The target was a DUF2147 domain-containing protein from Pseudomonadota: MKKISFVIVMLISNNLFAESDLFGYWLTPGSIVLIENCDKHLCAKVETIFVEEGRDPKLILDENNKNKSLRSRTIVGINVLSGFSIDDTEQKKFKDGKIYDPRRGREFKSSIYLKEDGNLKVEGCLAFICDDEEWLPLVVTIKDDGTKEASLKYPPKDESPEK

The starting design was a minibinder of 90 residues: MSLTPADRKAFLKRLKTVLKKAIRVLRAKKKMTPDVKKALKLAEELLEKNLKAEKEGKLDDKEVYKFFVKKMNELFDILKNGPGVMVFSY

Predicted complex (target, then binder):
Amino acid sequence: MKKISFVIVMLISNNLFAESDLFGYWLTPGSIVLIENCDKHLCAKVETIFVEEGRDPKLILDENNKNKSLRSRTIVGINVLSGFSIDDTEQKKFKDGKIYDPRRGREFKSSIYLKEDGNLKVEGCLAFICDDEEWLPLVVTIKDDGTKEASLKYPPKDESPEK
Amino acid sequence: MSLTPADRKAFLKRLKTVLKKAIRVLRAKKKMTPDVKKALKLAEELLEKNLKAEKEGKLDDKEVYKFFVKKMNELFDILKNGPGVMVFSY
């Protein structure tokens, strides 16, 4: 049985926008990212990456970047989504943005779609070759000791409780 | 920032979907380069281990989680050399 966590709702103080489920923390296949409004454009910043035991995610460098001057920056804190214009407060589909893949060191043309189940479909294309993945929304809880813990916004309800 | 134990199970169950997609795409490649062969072998092994861990009720185990984090990073590192399998590997 999972405790109901404190919900931290990040309110974007732009007079042109209503609250949206799109903004906040998201689970990717290998990281946690924060989607936010970046000067009337949607962006996603790397909050952390999942690394093997003994490594520090904050020390992992963007060493494969095609731009040599950017290779000394850490991956934590970079934009992996950028350039998506926010034109409508109810917008669920965003086209003509960019996704950055630090392992390939390059950007791809990107579109994203907030699905009815609350998951985000993220697509990237290079010429005619496209692929996509799905990001899962998270809720961040501040524990009694002040540390942050992320949990799934929509946990599987019909599975047996975890122990 | 970390996932709860319950969310580790959901995370590891999701890797089954990621691995099945990777295998499907890799098997469809017309040219079986050494990197494609290596990635396919690793993805097939990881899917088998993921399914076994699920059958044994171990998807909430912290050591199973650590194993898959390490191994998925290894797989994603190989896949960076192949177009069109995954766009964002972090």

All structures and binding outcomes described here were predicted by computation, and none came from an assay.

The site combined strands and loops of the target. The binder's first helix lay against target Leu27, Pro29 and Leu136, while its third helix met target Phe50 to Glu53 and Arg103. The binder's N-terminus paired with the target strand at Ala150, and its C-terminal tail spread across target Ile99, Pro102, Phe108 and Asp131. Every replacement below was made in the binder.

## Design 1: V85H/V87K

With V85H/V87K, predicted affinity fell far below that of the starting design. Binder Val87 had rested against target Ile99, Phe108, Gly124 and Asp131, while Val85 only grazed that aspartate. A charged lysine may have suited this largely nonpolar patch poorly, but the variant could not be placed reliably, and neither replacement was tested alone.

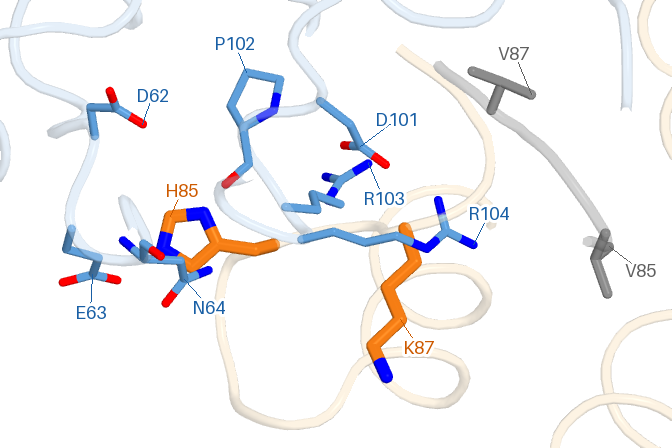
V87K and V85H overlaid on the earlier pose near target Asn64 and Asp101 to Arg104, with old side chains gray, new ones orange and target residues blue. Each close-up shows one of several predicted models, with close polar atoms joined by dashes; the description keeps to bonds found in a majority of the models.

## Design 2: K80E/V85I

When K80E/V85I was tried, the starting design remained by far the better predicted binder. Binder Lys80 had leaned on target Arg103, so glutamate might have seemed a natural partner, and isoleucine added just one carbon at position 85. No dependable binding arrangement emerged, however, leaving the loss unexplained.

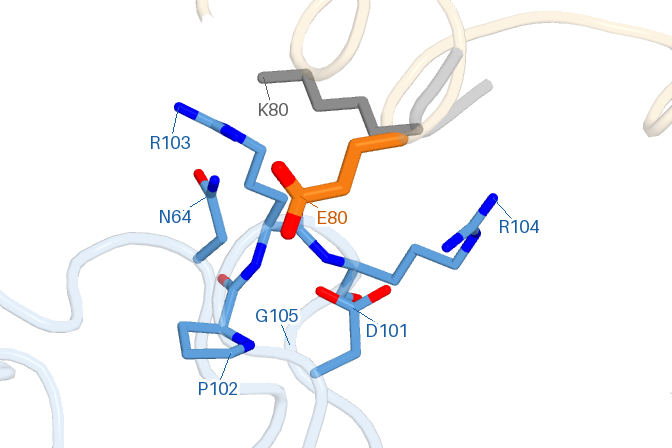
K80E overlaid on the earlier pose, beside target Asn64, Arg103 and Arg104.

## Design 3: A6K/F76V/V85R

The A6K/F76V/V85R variant was predicted to perform far worse than the starting design. Binder Ala6 had made no lasting contact, whereas Phe76 had lain against target Arg103, which a short valine might struggle to reach. The variant's placement was again uncertain. All three designs so far had replaced binder Val85, casting suspicion on that position without isolating it.

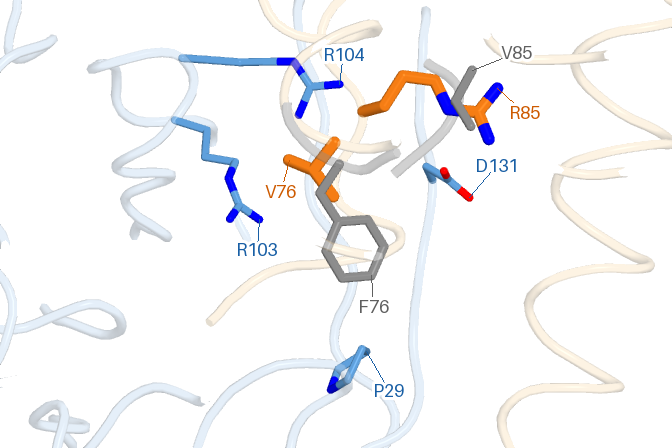
V85R and F76V overlaid on the earlier pose, with target Pro29, Arg103, Arg104 and Asp131.

## Design 4: M1K/Y65F

The computed affinity with M1K/Y65F trailed that of the starting design by a wide margin. Binder Met1 had nestled among target residues including Ile32, Val140 and Ala150. Lysine gave up this packing and sat near the like charge of target Lys58, and binder Ser2 lost its backbone hydrogen bond to target Ala150. These losses probably outweighed the closer contact of binder Phe65 with target Phe50.

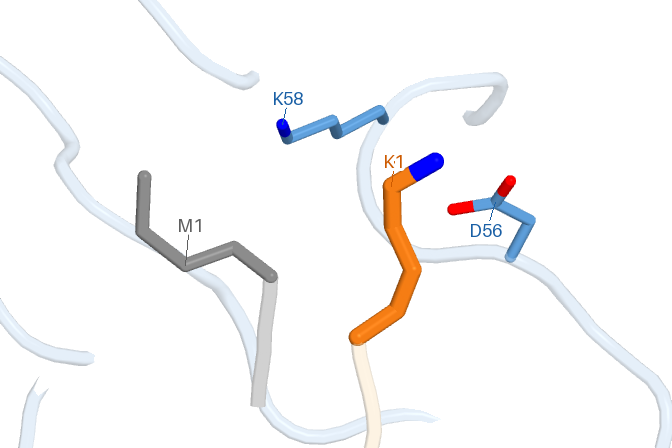
M1K near target Asp56 and Lys58, with the old binder overlaid on the new pose.

## Design 5: N73R/V87F

Once N73R/V87F was introduced, modelled binding became weaker than in the starting design. Binder Asn73 had hydrogen-bonded to target Arg103 and the backbone of target Phe50. Arginine traded these bonds for a salt bridge with target Glu52, close to the positive target Arg55. In the binder's tail, the bulkier Phe87 lacked valine's contact with target Ile99. Either change could have been costly.

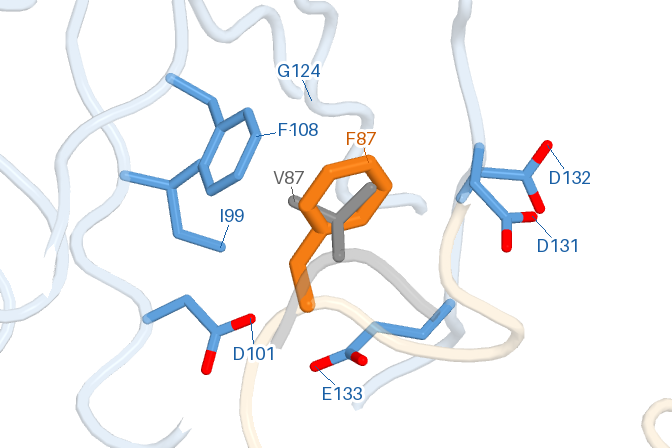
V87F beside target Ile99, Phe108, Gly124 and Asp131.

## Design 6: R14M/K80R

With R14M/K80R, predicted affinity rose far above that of the starting design, making this the best design so far. Binder Arg14 had hydrogen-bonded to the target backbone at Leu27 and Glu134. Methionine gave up those bonds but fitted against target Leu27, Thr28, Pro29 and Leu136, and binder Phe11 and Leu15 also reached that proline. An uncharged chain plausibly suited this mostly nonpolar surface, although binder Arg80 also added a hydrogen bond to the backbone of target Arg103. Both replacements were carried forward.

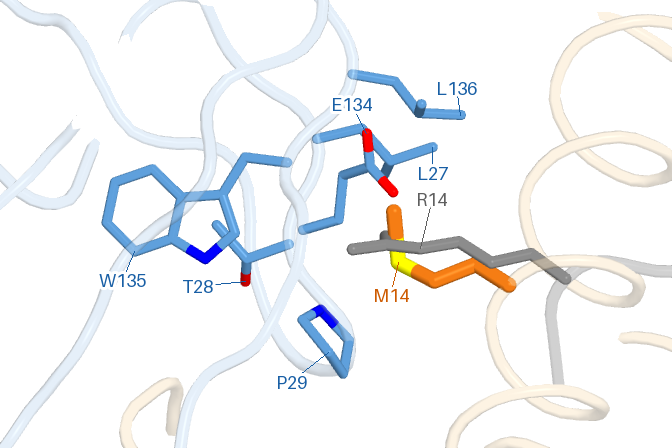
R14M among target Leu27, Thr28, Pro29 and Leu136.

## Design 7: K13N/M14H

After K13N/M14H, the best design so far was still the better predicted binder. Neither residue at binder position 13 touched the target consistently. Binder His14 hydrogen-bonded to the backbone of target Glu134 but lost methionine's packing against target Leu27, Thr28 and Pro29, suggesting that the bond did not repay the lost surface contact.

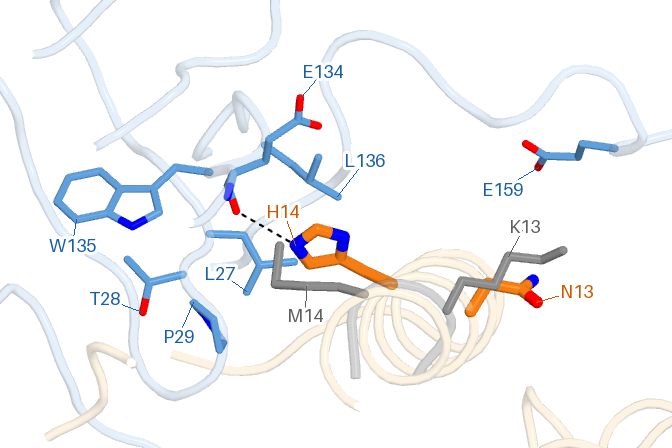
M14H and K13N with target Leu27, Pro29, Glu134, Leu136 and Glu159.

## Design 8: M14I/F76I

In the predictions, M14I/F76I performed far worse than the best design so far. Binder Ile14 kept most of methionine's partners but missed target Thr28, and Ile76 still met target Arg103. Binder Ser2 lost a backbone bond to target Lys148. Isoleucine branches close to the backbone and may have fitted less well at either position, but these modest changes did not explain so large a drop.

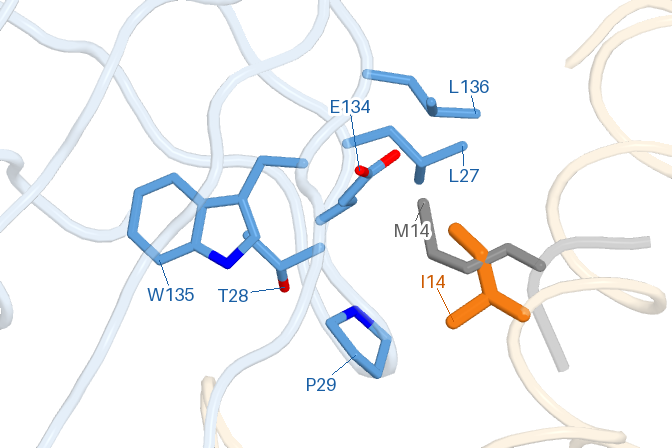
M14I beside target Leu27, Thr28, Pro29 and Leu136.

## Design 9: K66R/M86A/Y90H

The affinity expected from K66R/M86A/Y90H fell far short of that of the best design so far. Binder Arg66 preserved the salt bridge with target Glu53. Ala86, however, lost methionine's packing against target Phe108 and Asp131, and His90 lost tyrosine's contacts with target Ile60, Ile75 and Arg103. Shrinking these two tail residues was the likely cause, though their effects could not be separated.

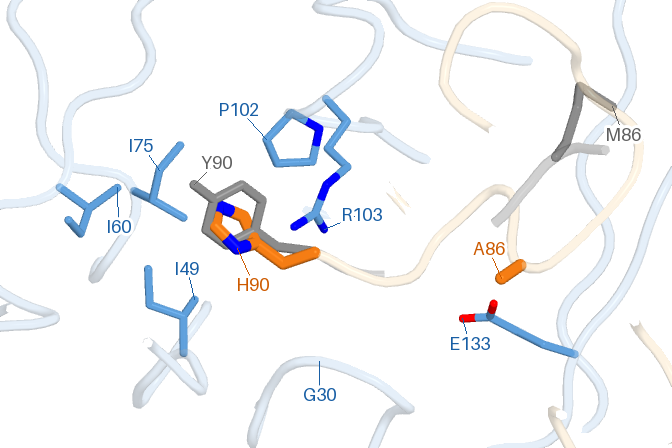
Y90H and M86A with target Ile49, Ile60, Ile75, Pro102 and Arg103.

## Design 10: L3G/F11Y

Introducing L3G/F11Y gave a weaker predicted binder than the best design so far. Glycine removed the contact of binder Leu3 with target Phe50. Binder Tyr11 still touched that ring but no longer reached target Leu27 or Pro29, and nearby hydrogen bonds to target Ala150 and Ser151 disappeared. A more flexible N-terminus or an awkwardly placed hydroxyl could have been responsible.

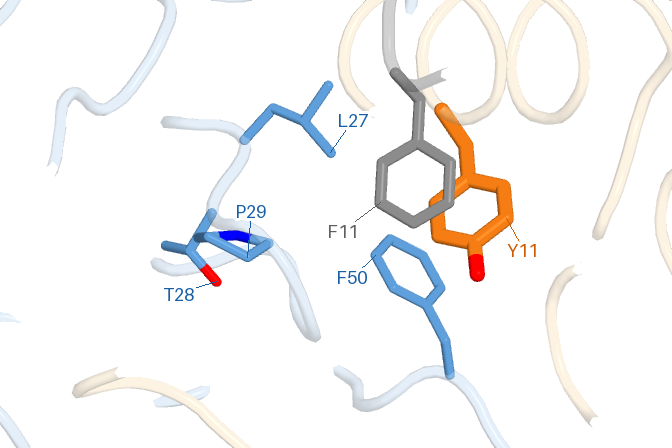
F11Y near target Leu27, Pro29 and Phe50.

## Design 11: K9E/K70R/R80Q

With K9E/K70R/R80Q, predicted affinity stayed about level with the best design so far, which was retained. Binder position 9 had scarcely engaged the target, and Arg70 lay against target Glu52 as lysine had. Binder Gln80 kept the packing against target Arg103 without arginine's hydrogen bond, suggesting that this bond was dispensable.

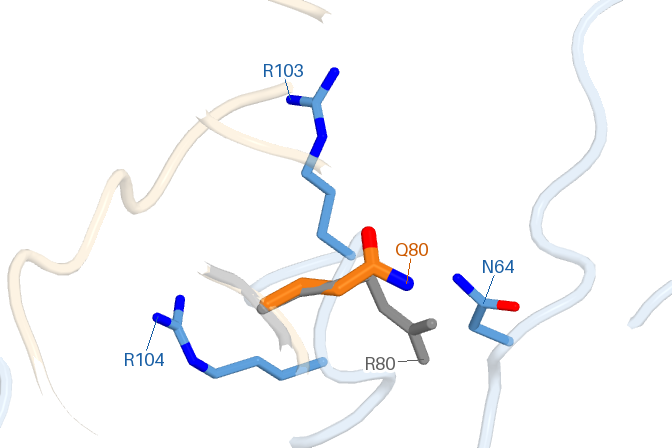
R80Q beside target Asn64, Arg103 and Arg104.

## Design 12: D7A/D77E/R80K

When D7A/D77E/R80K was made, the best design so far was outperformed in predicted binding. Binder Ala7 gave up aspartate's hydrogen bonds to the backbone of target Ser151 and Leu152 but packed against both, while binder Thr4 gained a backbone bond to target Ala150. The longer Glu77 kept the salt bridge to target Arg103 and added packing, and position 80 returned to lysine. Removing a charge beside the strand and lengthening the acid may both have helped. All three replacements were carried forward.

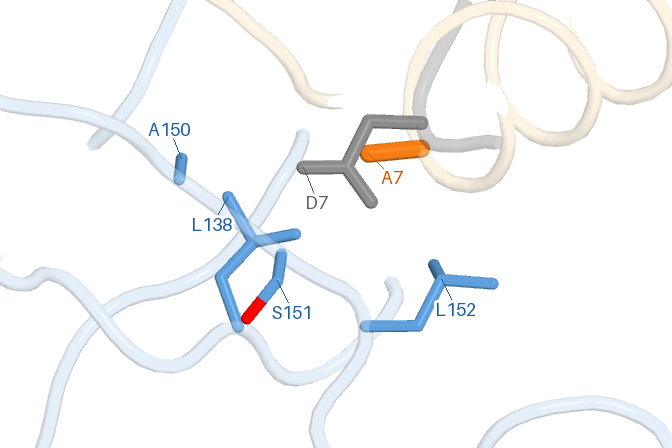
D7A next to target Ala150, Ser151 and Leu152.

## Design 13: M14Q/M86F

The M14Q/M86F variant was computed to perform on par with the best design so far and was not adopted. Binder Gln14 touched target Thr28 and Pro29 and hydrogen-bonded to the target backbone at Leu27 and Glu134, perhaps offsetting its reduced nonpolar contact. Binder Phe86 kept methionine's partners and added target Arg104 and Ile129, with no evident net benefit from the pair.

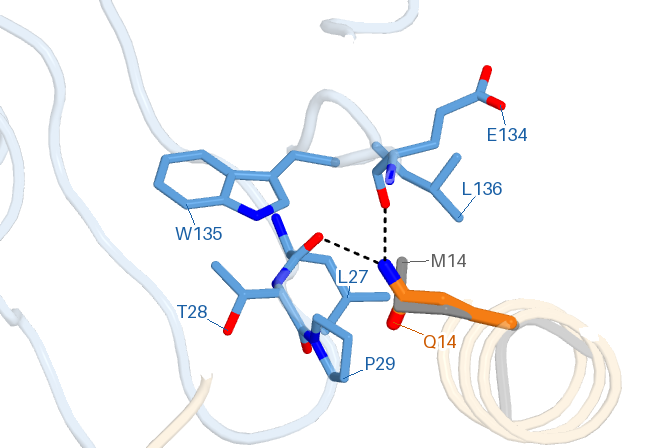
M14Q among target Leu27, Thr28, Pro29 and Glu134.

## Design 14: A7T/K70G

The modelled affinity with A7T/K70G roughly equalled that of the best design so far, which stayed in place. Binder Thr7 exchanged alanine's packing against target Ser151 for hydrogen bonds to the target backbone at Ala150 and Leu152. Gly70 all but lost lysine's contact with target Glu52, so that contact was probably minor or compensated.

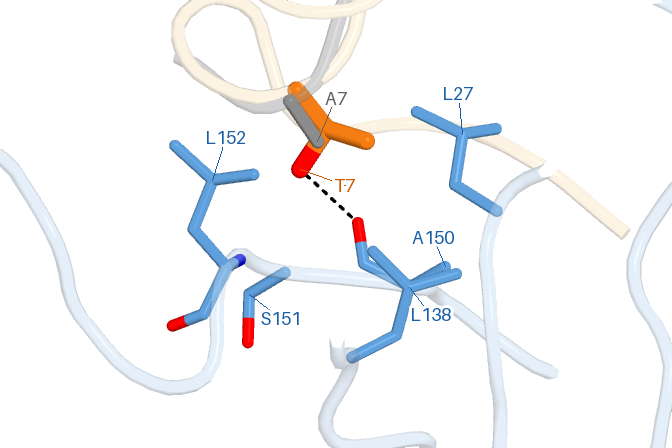
A7T next to target Ala150, Ser151 and Leu152.

## Design 15: M1Y/A10V/K66Y

Once M1Y/A10V/K66Y was introduced, predicted binding was neither clearly tighter nor weaker, and the best design so far was kept. Binder Tyr1 occupied much the same site as methionine and added a hydrogen bond to target Glu47. Val10 still met target Leu152, and Tyr66 lay against target Glu53 without the former salt bridge. Preserved packing may have explained the tolerance.

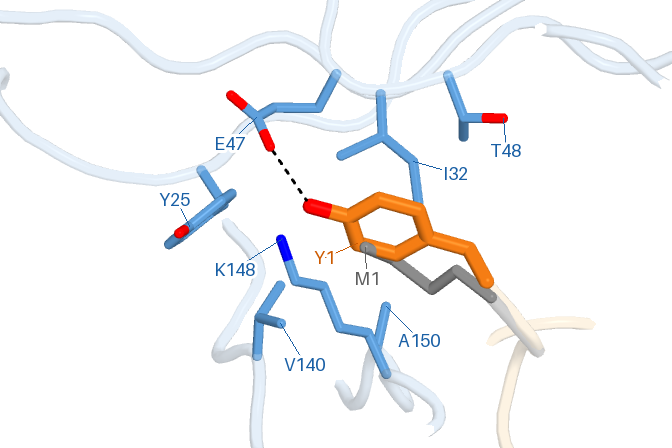
M1Y among target Ile32, Glu47, Val140 and Lys148.

## Design 16: V18M/F76Y/F88S

With V18M/F76Y/F88S, expected affinity remained close to that of the best design so far, and the replacements were not kept. Binder Met18 still touched target Pro29, while Tyr76 stayed against target Arg103 and hydrogen-bonded to the proline's backbone. Ser88 kept a backbone bond to target Glu133 but lost phenylalanine's broad packing around target Ile99 and Phe108. New contacts from binder Val87 to target Val122, Asp131 and Asp132 suggested that the tail had shifted to compensate.

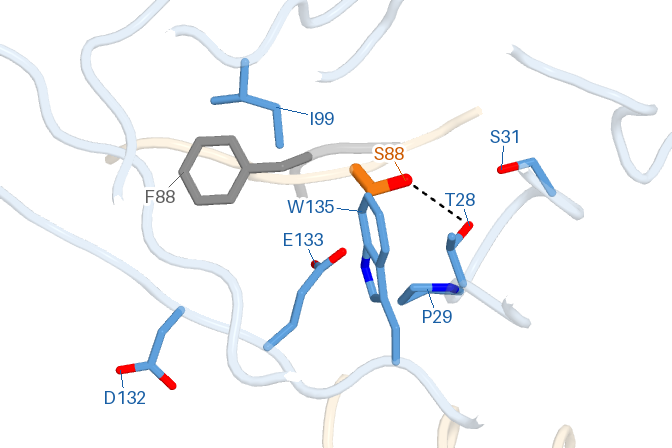
F88S with target Thr28, Ile99, Glu133 and Trp135.

## The best design and what the target favored

Design 12 was the best overall, with far stronger predicted binding than the starting design, from which it differed by D7A/R14M/D77E. Its sequence was: MSLTPAARKAFLKMLKTVLKKAIRVLRAKKKMTPDVKKALKLAEELLEKNLKAEKEGKLDDKEVYKFFVKKMNELFEILKNGPGVMVFSY

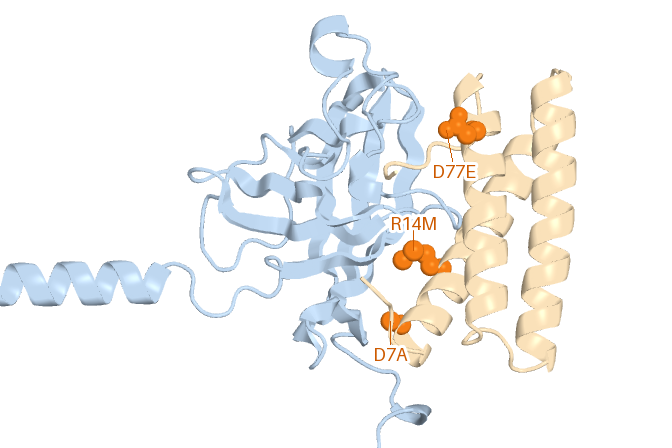
The whole final complex, with the target pale blue, the binder pale orange and the side chains of D7A/R14M/D77E as orange spheres.

The predictions favored a binder whose first helix covered the target surface around Leu27 and Pro29, using Phe11 and a flexible, uncharged residue at position 14. Methionine or glutamine served there, whereas designs with arginine, histidine or isoleucine fared worse. Along the target strand from Lys148 to Leu152, they favored backbone pairing, a large uncharged residue such as methionine or tyrosine at binder position 1, and a small neutral one such as alanine or threonine at position 7.

Around target Arg103, the preferred binder residues were Asn73 for hydrogen bonding, an aromatic ring at 76, glutamate at 77 for a salt bridge, and lysine, arginine or glutamine at 80. The tail did best with valines at 85 and 87, a large nonpolar residue at 86 and tyrosine at 90, while binder positions 66, 70 and 88 appeared more forgiving.

Because replacements always came in groups, each of these preferences remained an inference. Taken together, the predictions argued against positive charge at binder positions 1, 14, 85 and 87, glutamate at 80, and smaller side chains at 3, 76, 86 and 90.